A lone tryptophan sits in one of the helices of the target, a mobile element protein from Hyphomicrobiales (the sequence may be just one domain of it). The binder is a nanobody, numbered sequentially along its chain. Every structure and outcome here, and so every statement about binding, is computed rather than measured.

Target: MPTSSCYGLSPTNEEERIYLESLIREDFERCHPDDTFDDLKRRASFSKEDKGLLRDWMAVAARRAAADPARTSRLTTAA

Starting nanobody: EVQLVESGGGVVQPGGSLRLSCVASRIISNLYLAAWYRQTPGNQRDWLATIYSSGRTKYADSVKGRFTVSRDNAKNTVYLQMNSLRPEDTALYYCRDLYYNYWGQGTLVTVSS

Structure prediction before any mutation:
């Protein structure tokens, strides 16, 4: 059986996703007191409006990650 | 030193209206994703409204139907129109650039007779 490409996908992308979500989860949930970020992610799979909302908040997360001093130092060394 | 600047606060009677403005230097922000908050002494800042780049808006239940957030891209400005003001709306009002995570200094709104 062809193999192995599956094993290269998970830990780094998931760790980066968890980090990015941690940067904005509290702000999202404060702005949406009857919602959670995890529920937004679930709805985005079938809601065009919520997919757009998720995209906007993930763009905020990416901007904050680029400005994070600890992350900036990590990015410089990890490159 | 580059900051968001809120203005338009003041003293009004109950039932009155005010329009707050939040202007940013275009060097640091186009207010692509912005929000309004308010704070009373001894409490944390409460979220009121958000305006997204698409023009989509969201409001806290406590202000829905009374407050409207809007934007003027030519002036790099976001507004909060506050109608039917009540004494419990008395607070220091803050603008936040959610994209760059900048806060303004706040503008005081006092609603009293």
């Amino acid at each position: 059986m062809p193999t192995s490409s599956c094993y290269g996908l998970s830990p780094t992308n998931e760790e980066e996703r968890i980090y990015l979500e941690s940067l904005i989860r509290e702000d999202f949930e404060r702005c949406h007191p009857d919602d959670t970020f995890d529920d937004l992610k679930r709805r985005a799979s079938f809601s065009k409006e919520d997919k757009g909302l998720l995209r906007d908040w993930m763009a905020v997360a990416a901007r904050r990650a680029a400005a994070d001093p600890a992350r900036t130092s990590r990015l410089t060394t990890a490159a | 030193e580059v900051q968001l600047v809120e203005s338009g606060g003041g003293v009004v009677q109950p039932g009155g209206s005010l329009r707050l403005s939040c202007v940013a230097s275009r060097i640091i922000s186009n207010l692509y994703l912005a929000a309004w908050y308010r704070q009373t002494p001894g409490n944390q800042r409460d979220w009121l409204a958000t305006i997204y780049s698409s023009g989509r808006t969201k409001y806290a239940d406590s202000v829905k139907g009374r407050f409207t957030v809007s934007r003027d891209n030519a002036k790099n400005t976001v507004y909060l129109q506050m109608n039917s003001l009540r004494p419990e709306d008395t607070a220091l009002y803050y603008c936040r650039d959610l994209y760059y995570n900048y806060w303004g200094q706040g503008t005081l709104v006092t609603v009293s007779s």

Each variant is made from the best design so far, the incumbent, and compared with it. The starting nanobody has no reliable predicted pose, so its contacts are unknown.

What happens with Y52→L and R56→L, which replace an aromatic ring and a positive charge in the nanobody's CDR2 loop with leucines?

Result: The variant scores below the incumbent. Its pose is uncertain too, so contacts offer no explanation.

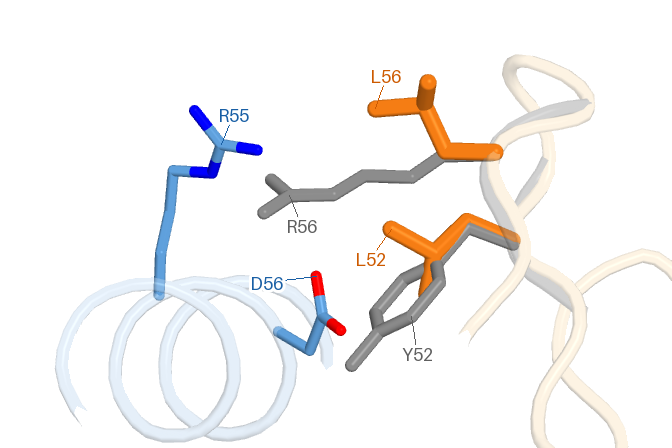
Y52→L and R56→L near target R55 and D56, with the old binder laid onto the new pose (old side chains gray, new ones orange, target residues blue). Only one of the repeated predictions is pictured each time, with dashes for its possible hydrogen bonds; the text counts only contacts that most of the models share.

Does T57→A, which trims a small polar side chain from CDR2, make a difference?

Result: It scores about level with the incumbent and is not kept. The pose stays unresolved.

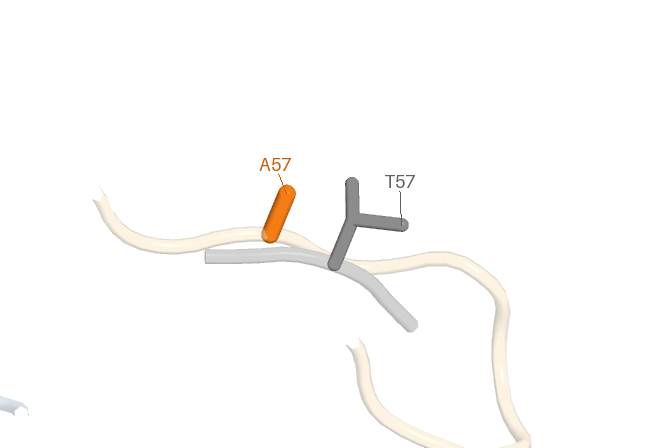
T57→A, with no target residue close enough to draw.

What about adding a positive charge to CDR2 with Y52→R while reversing one in CDR3 with R96→E?

Result: This pair scores below the incumbent, again without a dependable pose to show why.

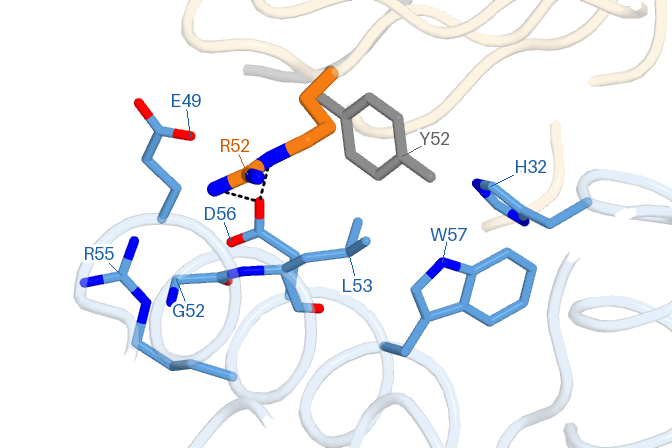
Y52→R with target H32, E49, G52, L53, R55, D56 and W57.

Suppose Y52→F removes a hydroxyl from CDR2 and L98→W puts a large double ring into CDR3?

Result: The variant scores below the incumbent. It remains unplaced, and the two effects cannot be separated.

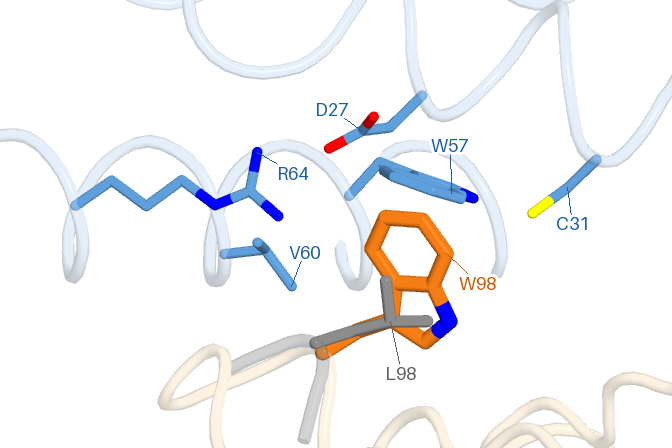
L98→W with target D27, C31, W57, V60 and R64.

How does Y99→D fare, trading a CDR3 ring for a short acid?

Result: On its own, it scores below the incumbent. Losing aromatic surface or gaining charge could be the cause, but no trustworthy pose emerges.

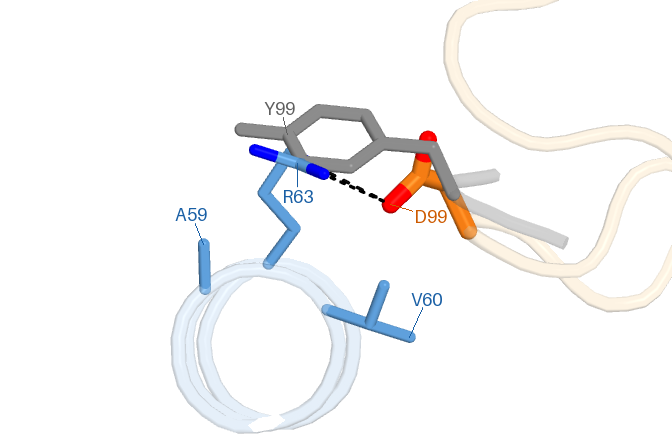
Y99→D with target A59, V60 and R63.

What if L98→F turns a branched CDR3 side chain into a flat ring?

Result: The variant scores far above the incumbent and replaces it. A credible pose appears, with F98 resting against target D27, C31, W57 and V60 and making a backbone hydrogen bond to target R64. The ring probably fills this largely nonpolar patch between helices better than leucine does.

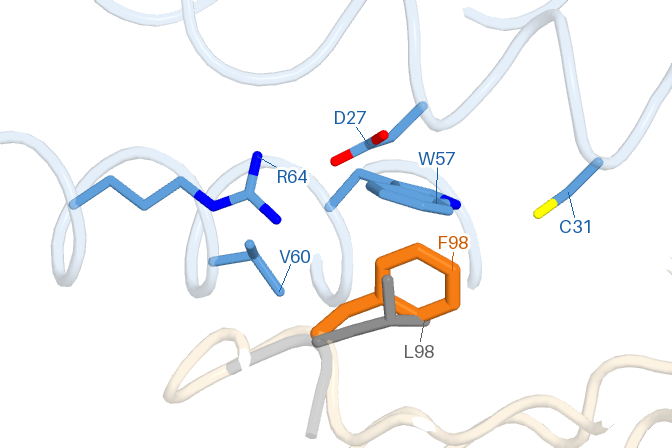
L98→F with target D27, C31, W57, V60 and R64.

In this pose, binder R56 lies against target E49 and L53 and forms a salt bridge with E49. What does R56→S do?

Result: Serine scores above arginine and is carried forward. S56 touches and hydrogen-bonds to target E49, while binder Y32 loses contact with target A59. A short polar group may satisfy the acid without the cost of immobilizing a long, flexible side chain, though the contacts alone do not explain the gain.

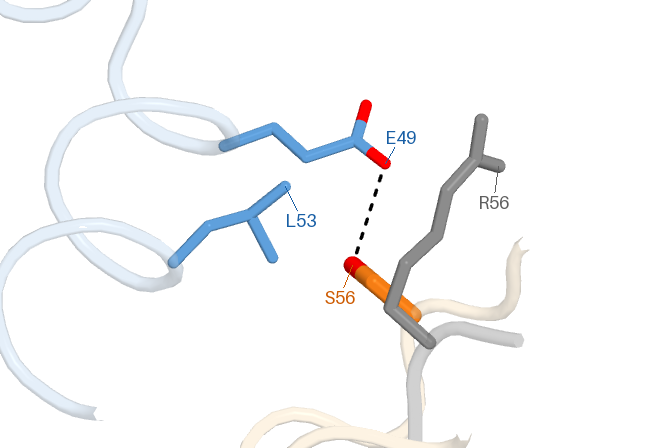
R56→S with target E49 and L53.

Binder Y32, in CDR1, touches target D56. Binder Y52 hydrogen-bonds to target H32 and W57 and leans on L53, D56 and W57. What follows from Y32→N with Y52→L?

Result: The variant scores far below the incumbent, and its pose becomes unreliable. Leucine cannot supply the hydrogen bonds of Y52, a plausible cause, but the asparagine may contribute.

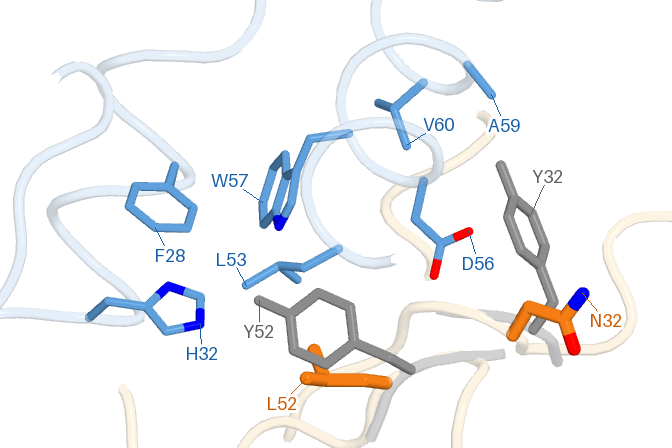
Y32→N and Y52→L with target F28, H32, L53, D56, W57, A59 and V60.

Binder T50, also in CDR2, only grazes target C31 and H32. How do T50→I and Y52→I work together?

Result: Together they score far below the incumbent. I50 reaches target C31, H32 and W57, but I52 retains only L53. Binder S56 no longer rests against target E49, and framework D61 moves away from the like charge of target D34. The added nonpolar contact apparently cannot replace the tyrosine's ring and hydrogen bonds.

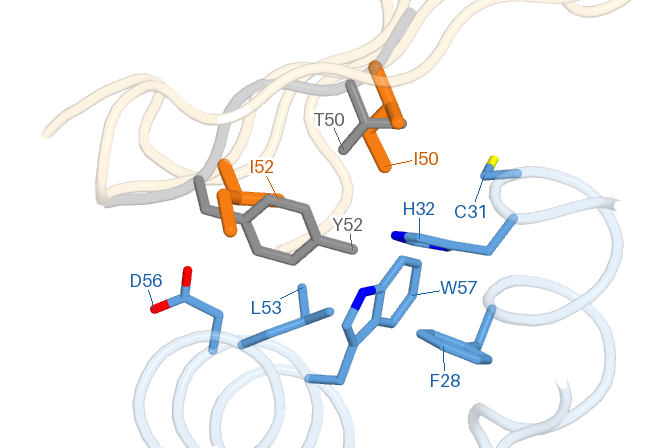
T50→I and Y52→I with target F28, C31, H32, L53, D56 and W57.

Binder S53 in CDR2 hydrogen-bonds to target D56 through both backbone and side chain. What does S53→Y, a hydroxyl on a larger frame, bring?

Result: Tyrosine scores far below serine. Only the backbone bond survives. In CDR1, Y32 gains a hydrogen bond to target D56 and contact with A59, while L33 shifts from target D56 to V60. Serine's short reach probably puts its hydroxyl just where the aspartate can accept it.

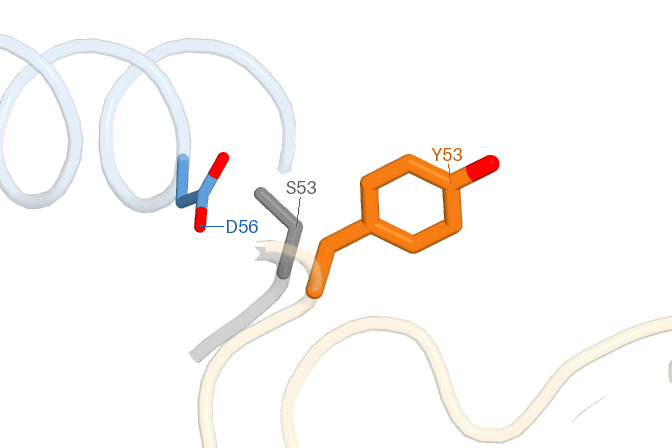
S53→Y with target D56.

Binder K58 in CDR2 rests on target H32, a hydrogen-bond partner of binder Y52. What comes of Y52→W with K58→A?

Result: The pair scores far below the incumbent, with no reliable placement. Tryptophan may fit poorly where tyrosine sat, and alanine may leave target H32 uncovered.

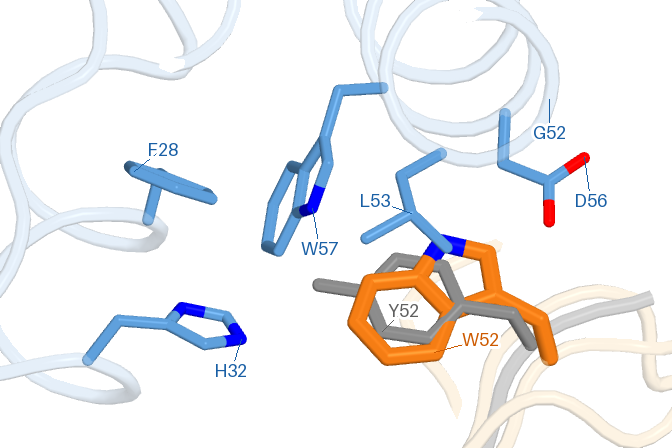
Y52→W with target F28, H32, G52, L53, D56 and W57, the variant laid onto the earlier design's pose.

In CDR3, F98 covers target D27, C31, W57 and V60, and Y100 lies along target R63. How does F98→M with Y100→E compare?

Result: It scores below the incumbent. E100 forms a salt bridge with target R63, but M98 touches only W57, and binder L33 loses its own contact with that tryptophan. The thinner nonpolar coverage likely outweighs the new charge pair.

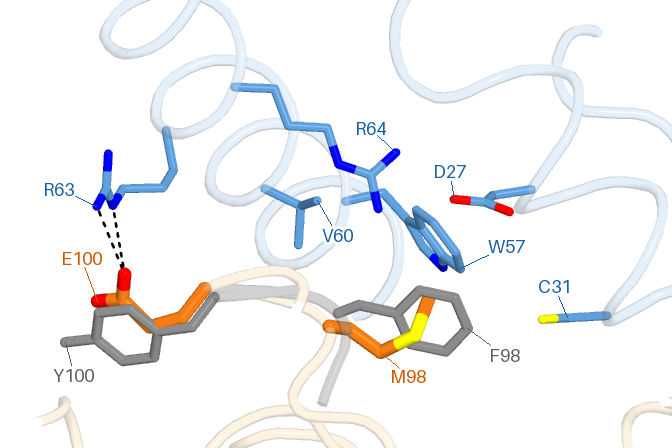
F98→M and Y100→E with target D27, C31, W57, V60, R63 and R64.

What about F98→D alone, placing an acid on that same patch, near target R64?

Result: Aspartate scores far below phenylalanine, and the pose is no longer dependable. A charge beside target D27, with no ring to cover W57 and V60, is presumably a poor match.

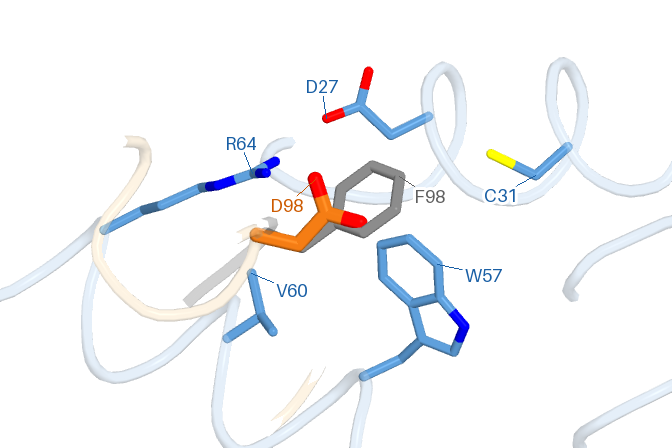
F98→D with target D27, C31, W57, V60 and R64.

Binder L33 contacts target D56 and W57, and binder S53 hydrogen-bonds to that same aspartate. What happens with L33→W and S53→D?

Result: The variant scores far below the incumbent and cannot be placed with confidence. Crowding by the tryptophan or repulsion between the two acids could be responsible.

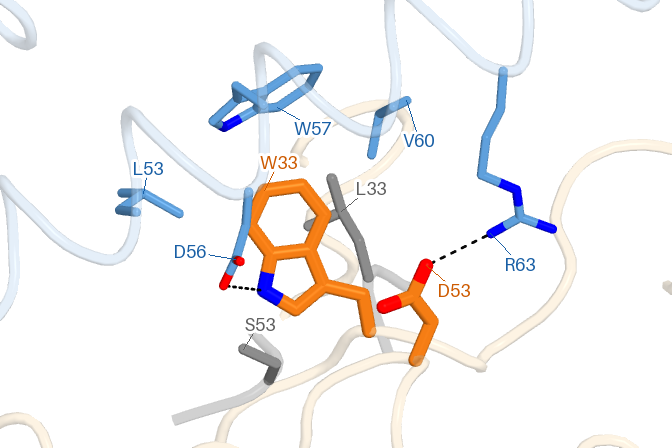
L33→W and S53→D with target L53, D56, W57, V60 and R63.

Binder Y99 lies across target A59, V60 and R63. What if Y99→G removes its side chain while S53→R swaps the serine facing target D56 for a positive charge?

Result: This combination scores far below the incumbent, leaving the pose uncertain. Glycine gives up the ring's contacts, and arginine may be too long for the serine's place. Neither effect is isolated.

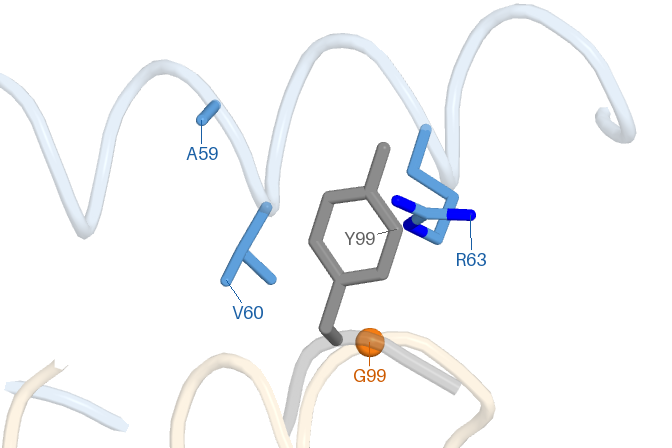
Y99→G with target A59, V60 and R63.

With binder Y32 touching target D56 and binder K58 touching target H32, what do Y32→I and K58→Y achieve?

Result: The variant scores above the incumbent, and both substitutions are kept. I32 only brushes target D56, while Y58 lies against target H32 and L53 and hydrogen-bonds to E49. Binder L33 adds contact with target V60, and S56 keeps its hydrogen bond to E49 but no longer nestles against it. The new ring and hydroxyl plausibly help, although neither substitution is tested alone.

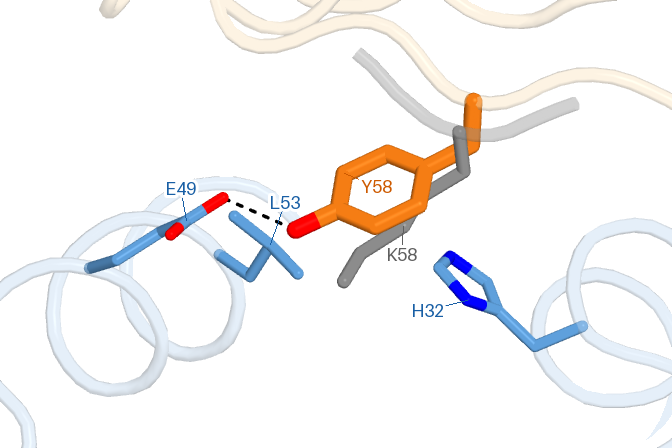
K58→Y with target H32, E49 and L53.

This variant is the best overall. Carrying Y32→I, R56→S, K58→Y and L98→F, it scores far above the start and has a confidently predicted interface.

Final nanobody: EVQLVESGGGVVQPGGSLRLSCVASRIISNLILAAWYRQTPGNQRDWLATIYSSGSTYYADSVKGRFTVSRDNAKNTVYLQMNSLRPEDTALYYCRDFYYNYWGQGTLVTVSS

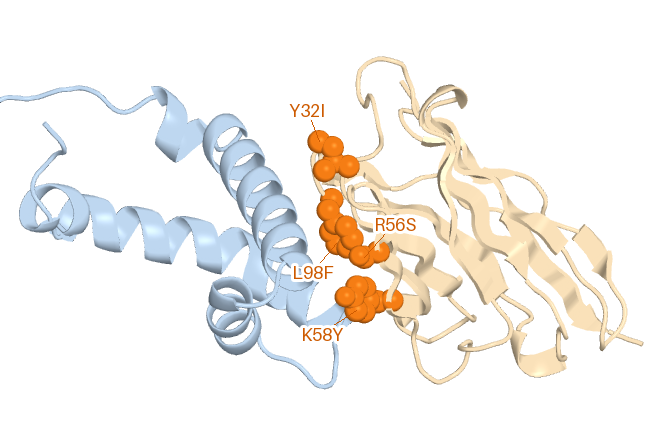
The final complex, with the target pale blue, the binder pale orange and the side chains that differ from the start as orange spheres.

The predictions favor a binder that surrounds target W57 with well-fitted rings and nonpolar side chains. Phenylalanine at binder position 98 has the clearest support, with Y52 supplying both a ring and hydrogen bonds, and L33 adding nonpolar contact. Binder Y99 and Y100 cover the helix around target R63, while framework W47 meets target C31 and P33.

At the target's acids, the predictions favor hydroxyls of suitable reach: binder S53 for D56, and binder S56 and Y58 for E49. Binder R96 forms a salt bridge with target D27, though it also sits near the like charge of R64, as binder D61 does near target D34.

The models argue against an acid at binder position 98 or 99 and a bulky ring at 53. Every variant that replaces Y52 also scores lower, though always with a second substitution. Here, a salt bridge alone is no guarantee of stronger predicted binding.